The target is the excreted virulence factor EspC (type VII ESX diderm) from Streptomyces.

Target sequence, possibly one domain of the protein: MPGSGFDVDPSVLKSQGGEFAKIGGDFAVAAATLKDTLAALEGDEPPWGADTIGGPFDVVYQPVKDGMNDSMESLAERLKGIGSKLQQTGANYEKTEEIVTMTYTAGS

Starting nanobody, numbered sequentially along the chain: QVQLQESGGGLVQPGGSLRLSCAASGSVSSIKETGWYRQPPGKQREWVATIYNNGRIYYADSVKGRFAISRDNAKNTVYLQMNDLKPEDTAVYYCNAVGRGSESWGQGTQVTVSS

Modelled complex:
């Protein structure tokens, strides 16, 4: 039945949690690469210039870039956190089943 | 390329403390973040904590308040201070460094929490 504890397989929770953690790690690698690539392309001075056109663009671009980098860091770490929580939840279910089993067999 | 070496693992009683070290060598200037993961016996590897070059720190809920990650830039070393250790913390602990489109893993250090 949907929504019951029997529909939740602890091993699936742990496996999917591991996948979320791996996706978070892979995303962190991609984010670090993008940050370094943008820094290299921009160099010491903005490639769009500091004149009457490039100056106003840079004023808008820098906060947007910084915000995007912060968001990617946060997302990577949130994915790791979700993964960790799923792994812990699966382990907790598995431990509960183990305790029940031990109680059952100890009565024999 | 970045090489990582963990140390500081060992056997400790419940409630005890250990400090793990992750020493980085090679292209260390490329590292953007360093993290700790652990693999309990017979289980999948789990994320534990992350520290970014900007000083931001993140923890898994299961270790918040007990573990502290820190960095010594002069030694290119990241530490994991583990307090109030529990049998559930028994695992091989790995450090991981991310940067420049790559990640590196150490060989791992064993932590055993047992009475």
């Amino acid at each position: 039945m949907p929504g019951s504890g029997f529909d939740v397989d602890p091993s699936v929770l742990k496996s999917q949690g591991g996948e979320f953690a791996k996706i978070g790690g892979d995303f962190a690698v991609a984010a670090a690469t993008l940050k370094d690539t943008l820094a290299a392309l921009e160099g010491d001075e903005p490639p769009w210039g500091a004149d009457t056109i490039g100056g106003p663009f840079d004023v808008v671009y820098q906060p947007v870039k910084d915000g995007m980098n912060d968001s990617m860091e946060s997302l990577a770490e949130r994915l790791k956190g979700i993964g960790s929580k799923l792994q812990q939840t699966g382990a907790n279910y598995e431990k509960t089943e183990e305790i029940v089993t031990m109680t059952y067999t100890a009565g024999s | 390329q970045v090489q990582l070496q963990e140390s500081g693992g060992g056997l400790v009683q419940p409630g005890g403390s250990l400090r793990l070290s992750c020493a980085a060598s090679g292209s260390v200037s490329s590292i953007k973040e360093t993290g700790w993961y652990r693999q309990p016996p017979g289980k999948q590897r789990e994320w534990v904590a992350t520290i970014y070059n900007n000083g931001r720190i993140y923890y898994a809920d299961s270790v918040k308040g007990r573990f502290a990650i820190s960095r010594d830039n002069a030694k290119n070393t990241v530490y994991l201070q583990m307090n109030d250790l529990k049998p559930e913390d028994t695992a091989v602990y790995y450090c991981n460094a991310v940067g420049r489109g790559s990640e590196s893993w150490g060989q791992g250090t064993q932590v055993t929490v047992s009475s």

All structures and effects on binding here are computed, not measured, and reflect how a structure prediction model judges the interface.

The first mutant is Y52->F, in the nanobody's CDR2. Y52 lies against the target's E73 and E77 and forms a hydrogen bond with E77. The substitution is predicted to impair binding, and the model cannot place the mutant reliably. Phenylalanine keeps the ring and lacks only the hydroxyl, which suggests that a polar tip matters beside these glutamates. The starting design remains the template, the best design so far and the base for each new mutant.

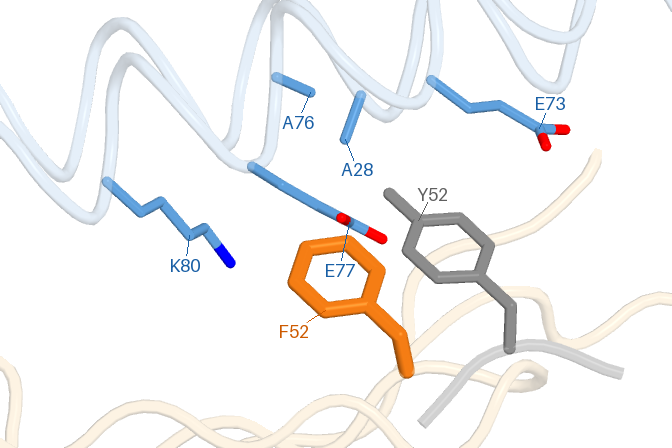
Y52->F near the target's E73 and E77, with the old side chain in gray, the new one in orange and target residues in blue. Here and below, any dashes link polar atoms that lie close in one sampled model; the text counts only contacts that most of the models share.

E33->Y alters a CDR1 residue with mixed surroundings: E33 forms a salt bridge with the target's K80 but also sits close to the like charge of E77. This mutant is expected to hurt badly, and no dependable binding position emerges. The bridge may be worth more than the repulsion costs, or the ring may be too bulky for the space.

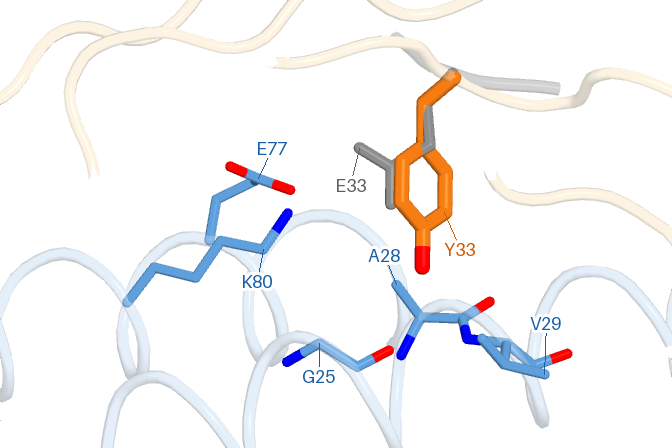
E33->Y overlaid on the template's pose, near the target's E77 and K80.

In CDR3, S102->I replaces a serine that only grazes the target's V29. Predicted binding is essentially unchanged. Isoleucine reaches V29 no better, so its extra hydrophobic surface probably goes unused. The nanobody's R100 picks up contact with the target's D36, including a backbone hydrogen bond, but with no net benefit, and the template keeps its serine.

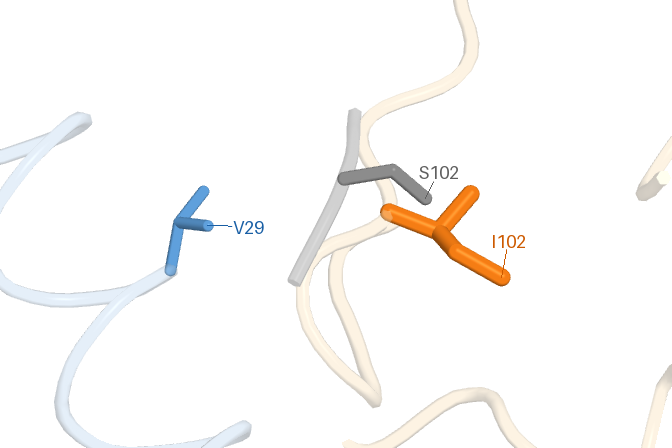
S102->I beside the target's V29.

R56->Y takes out a CDR2 arginine that forms salt bridges with the target's D70 and E73. The substitution is predicted to impair binding severely, leaving the nanobody's position uncertain. Tyrosine can donate a hydrogen bond, but it has no positive charge to offer two neighboring carboxylates, and that is the likely problem.

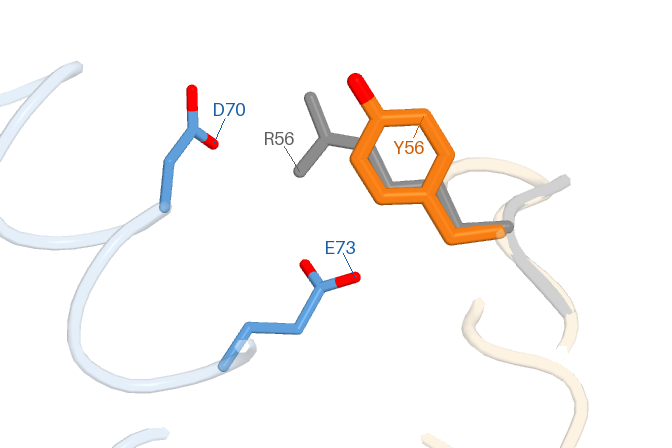
R56->Y overlaid on the template's pose, with the target's D70 and E73.

E103->L changes a CDR3 glutamate that rests against the target's V29 and lies close to the negatively charged D26. This one is predicted to improve binding. Leucine makes only light contact with V29, so tighter packing is an unlikely explanation. More plausibly, the gain comes from removing a charge that repels D26 and is poorly suited to a hydrophobic neighbor. The mutant becomes the template.

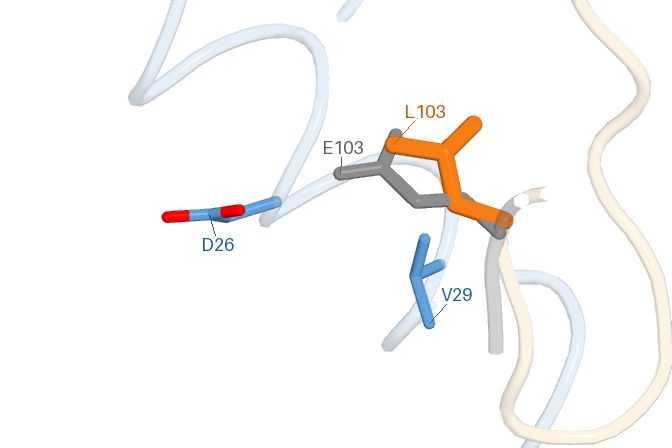
E103->L with the target's D26 and V29.

On this template, R56->Q swaps the arginine that bridges the target's D70 and E73 for a fairly long, neutral amide. It is expected to hurt. The nanobody adopts a different pose, in which Q56 has no consistent partner on the target. The paired salt bridges seem to help set where the nanobody sits.

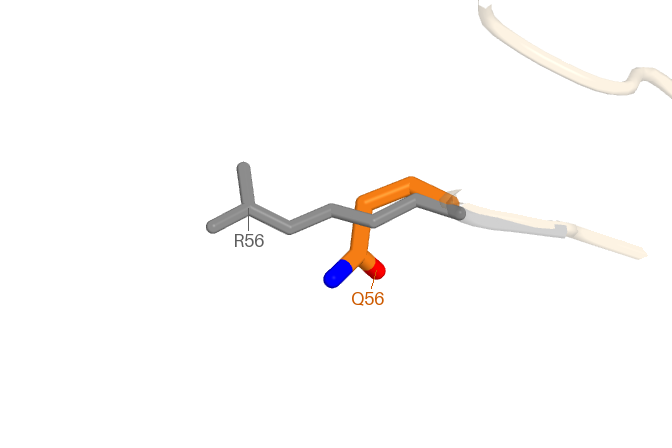
R56->Q, with the template overlaid on the mutant's pose and no target residue close enough to draw.

R56->L puts a purely hydrophobic side chain in place of the same link to the target's D70 and E73. The prediction is a large impairment of binding, with no convincing placement of the nanobody. Leucine can mimic part of arginine's hydrocarbon stem, but it would leave both acids without their partner.

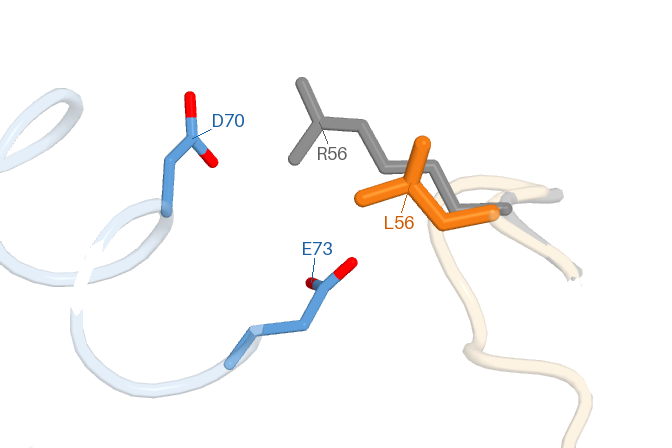
R56->L overlaid on the template's pose, facing the target's D70 and E73.

With R56->N, a short amide stands in for the arginine and its salt bridges to the target's D70 and E73. This is predicted to impair binding. The pose changes, and N56 forms a hydrogen bond with the target's E77 instead. A neutral hydrogen bond in a rearranged complex apparently does not repay the loss of the charge pairs.

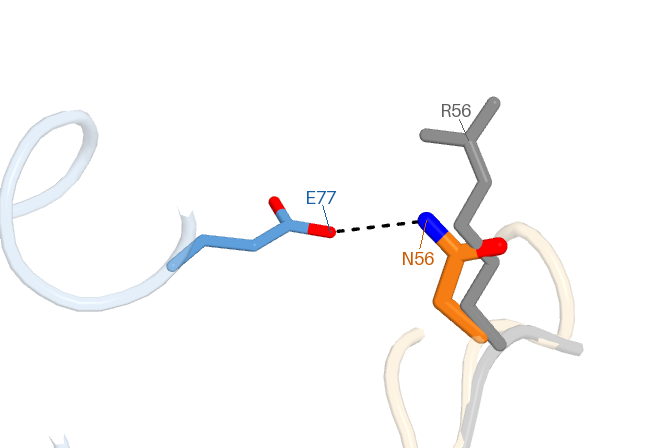
R56->N with the target's E77, the template overlaid on the mutant's pose.

Y58->K also lies in CDR2, where Y58 hydrogen-bonds to the target's E73 and lies against both E73 and E77. The substitution is expected to hurt greatly, and the model finds no trustworthy arrangement for the complex. A positive charge looks attractive beside two glutamates, but a flexible lysine probably cannot replace a flat ring that supplies contact surface and holds its hydroxyl in place.

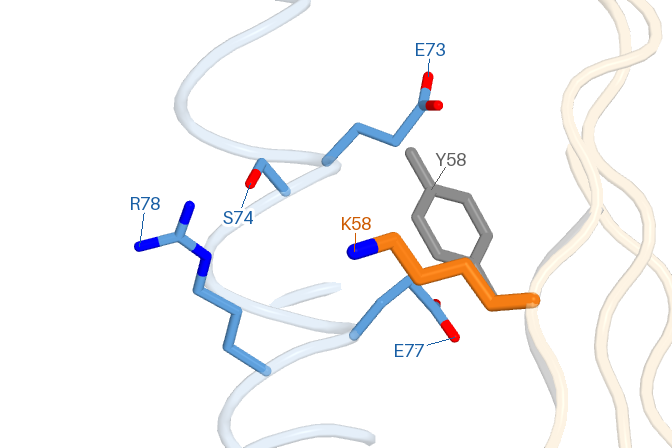
Y58->K overlaid on the template's pose, near the target's E73 and E77.

Y52->R introduces a positive charge in place of the other tyrosine touching the target's E73 and E77, the one hydrogen-bonded to E77. Binding is predicted to be impaired. R52 does form salt bridges with both glutamates and stays in contact with E73, so the contacts alone do not explain the result. Together with Y52->F, it suggests that this site prefers ring and hydroxyl in combination. New salt bridges do not guarantee a better design.

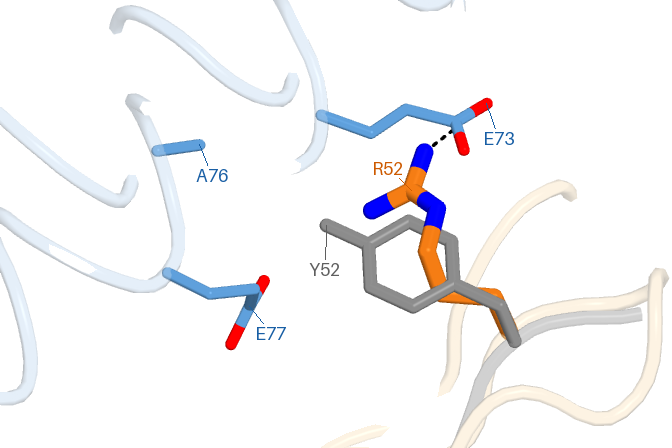
Y52->R with the target's E73, A76 and E77.

V98->L lengthens a CDR3 side chain that nestles against the target's A28 and V29. Modest as it looks, the substitution is predicted to impair binding sharply, and the nanobody has no well-defined position. Both residues are hydrophobic, so the cause is probably shape: compact, beta-branched valine may fit where leucine reaches too far.

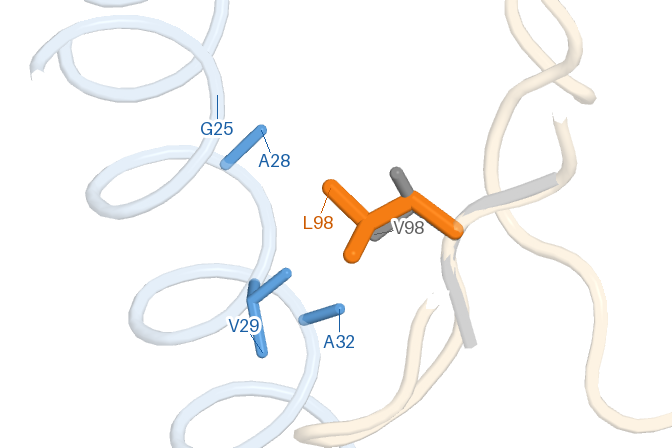
V98->L overlaid on the template's pose, near the target's A28 and V29.

V98->W places a large aromatic group where valine meets the target's A28 and V29. It is expected to hurt badly, again without a reliable model of the complex. The leucine and tryptophan results both fit the idea that the nanobody lies close to the target helix here, with little room to spare.

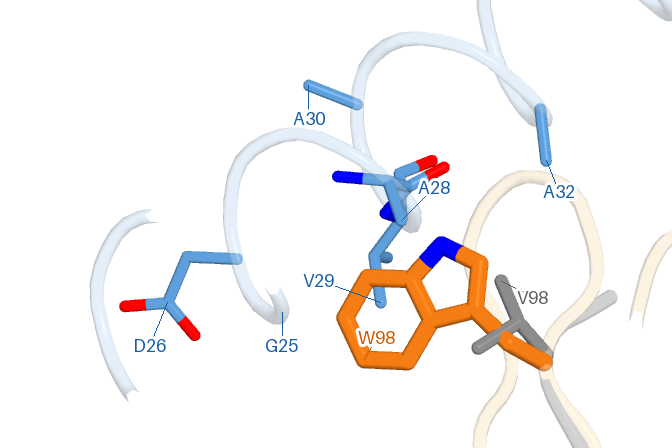
V98->W overlaid on the template's pose, with the target's A28, V29 and neighboring residues.

E33->Y comes up again, now on the template carrying L103, where E33 still pairs with the target's K80 and sits near E77. A severe impairment of binding is predicted, and the placement is once more uncertain. The contrast with E103->L is useful. Both glutamates lie near a like charge, but only E33 also has a salt bridge to lose, which may be why the two respond so differently.

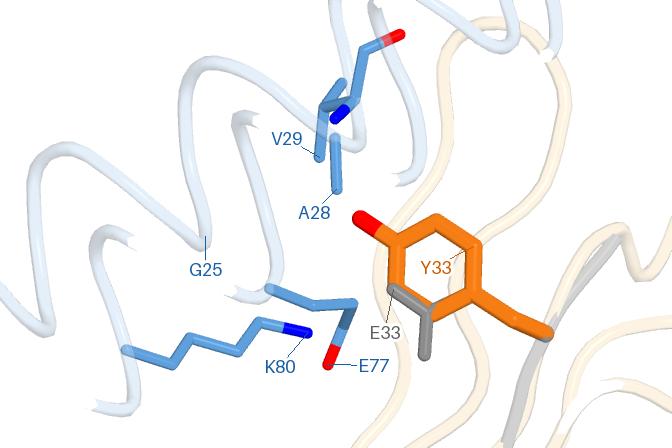
E33->Y overlaid on the pose of the L103 template, near the target's E77 and K80.

R56->A trims the arginine to a methyl group, well short of its partners D70 and E73 on the target. This is expected to hurt a great deal, and the model settles on no credible pose. Alanine adds no bulk that could clash, so the result points to the loss of arginine's own interactions as the main cost.

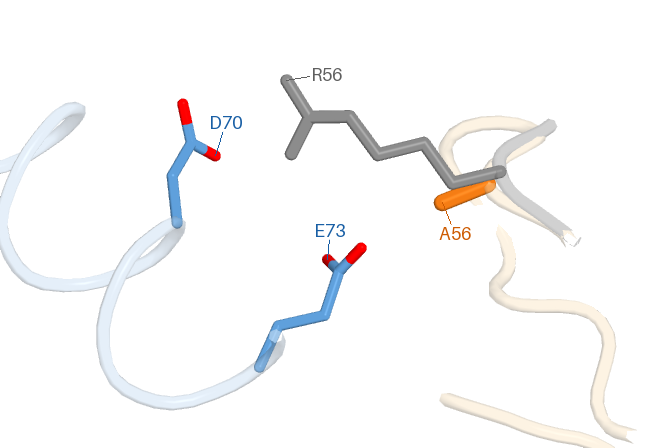
R56->A overlaid on the template's pose, with the target's D70 and E73.

Y58->E substitutes an acid for the tyrosine that contacts the target's E73 and E77 and hydrogen-bonds to E73. The mutant is predicted to impair binding heavily and cannot be positioned with any certainty. A carboxylate would probably repel both glutamates. Since lysine also fares badly here, though, losing the tyrosine itself is the simplest explanation for both results.

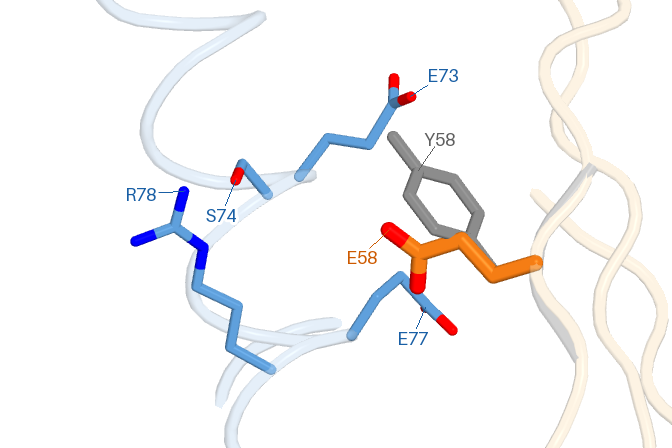
Y58->E overlaid on the template's pose, near the target's E73 and E77.

G99->Y adds a side chain in CDR3, where the glycine makes only glancing contact with the target's A32. The substitution is expected to help. Y99 brushes the target's V29 as well as A32, but these contacts are too light to explain the gain clearly. The ring may cover a little hydrophobic surface, or replacing a flexible glycine may steady the loop. Y99 joins L103 in the template.

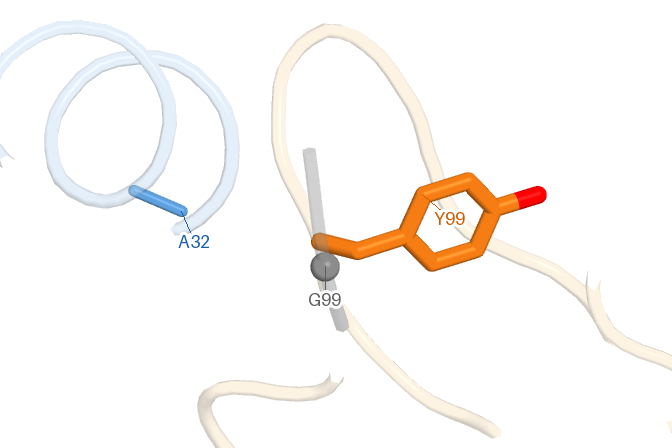
G99->Y beside the target's A32.

In CDR1, K32->H replaces a lysine that touches the target's A32 and forms a salt bridge with D36. It is predicted to improve binding. H32 lies against the target's A32, K35 and D36, and holds D36 through a hydrogen bond. Farther off, the nanobody's framework Q44 gains a hydrogen bond to the target's Q87. Broader contact from the ring may outweigh the lost salt bridge, and a mostly neutral histidine should be more comfortable than lysine beside K35. The template now includes H32.

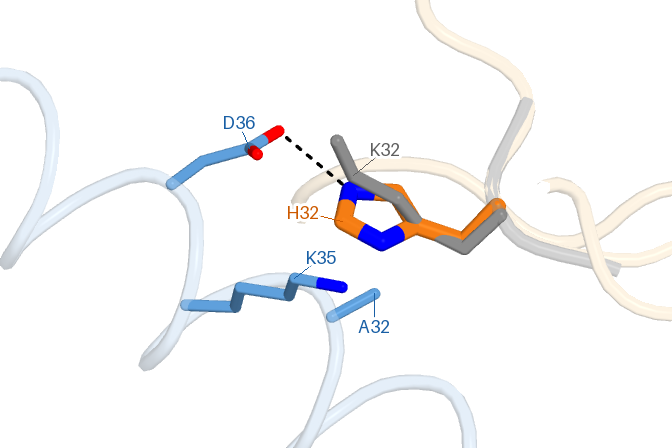
K32->H with the target's A32, K35 and D36.

R100->Y changes a CDR3 arginine that, in this template, rests against the target's T33 and D36 and hydrogen-bonds to T37. The substitution is expected neither to help nor to hurt. Y100 keeps only the contact with T33, and the hydrogen bond between the nanobody's Q44 and the target's Q87 disappears. Those lost interactions may contribute little, or the ring may compensate in a way the contacts do not show. R100 stays.

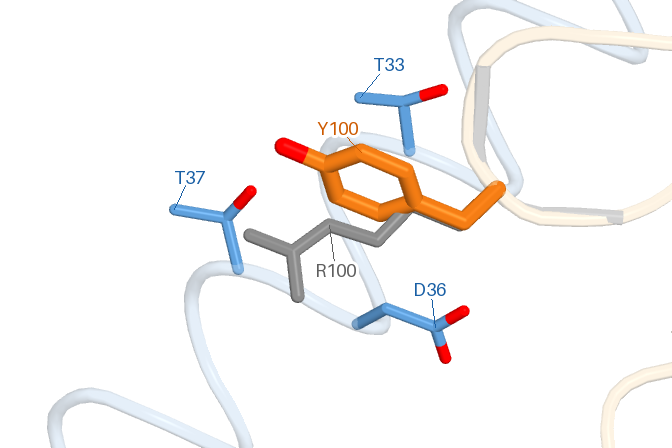
R100->Y with the target's T33, D36 and T37.

R56->T puts a small hydroxyl-bearing residue in place of the arginine that pairs with the target's D70 and E73. It is predicted to impair binding strongly, with the nanobody's position unresolved. Threonine is short and uncharged, and like every other replacement tried here, it presumably cannot satisfy the two acids. The template is unchanged.

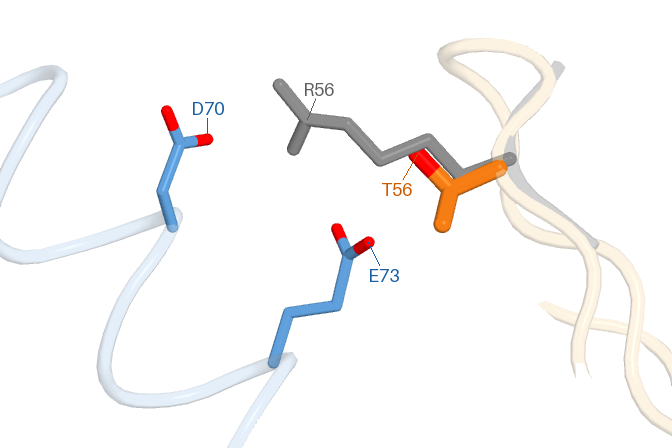
R56->T overlaid on the template's pose, with the target's D70 and E73.

The best design overall is K32->H/G99->Y/E103->L. It is predicted to bind far better than the starting nanobody, although the modelled interface is only moderately confident.

Its sequence is: QVQLQESGGGLVQPGGSLRLSCAASGSVSSIHETGWYRQPPGKQREWVATIYNNGRIYYADSVKGRFAISRDNAKNTVYLQMNDLKPEDTAVYYCNAVYRGSLSWGQGTQVTVSS

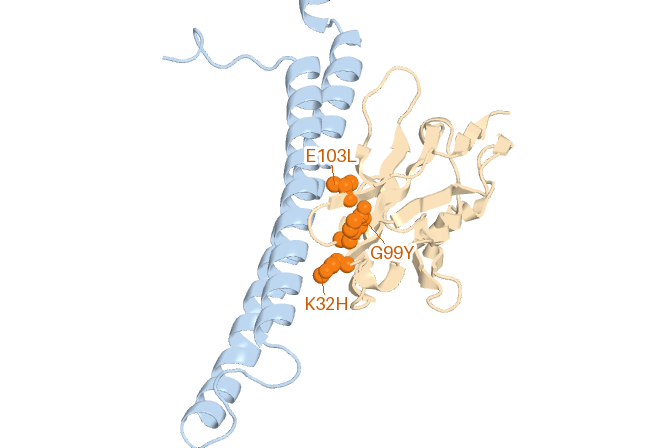
The whole final complex, with the target in pale blue, the nanobody in pale orange and the substituted side chains as orange spheres.

For this target, the predictions favor a binder that meets the acidic helical patch of D70, E73 and E77 with specific CDR2 side chains. Position 56 wants arginine, whose positive charge reaches both D70 and E73, and positions 52 and 58 want tyrosine's ring and hydroxyl. Nearby, the nanobody's E33 is best left paired with the target's K80. The nanobody's T50 and N54 add hydrogen bonds to the acidic patch, and its framework Q44, R45, W47 and D61 meet the target between K80 and Q87, though none of these was varied.

Along the target's stretch from D26 to T37, the predictions favor a compact valine at nanobody position 98, tyrosine over glycine at 99, an uncharged leucine at 103, and a histidine at 32 that can hydrogen-bond to the target's D36. Positions 100 and 102 appear more tolerant. They argue against a neutral residue at 56, a larger one at 98, an acid facing the target's D26, and trading either CDR2 tyrosine for a charge, even one that looks complementary.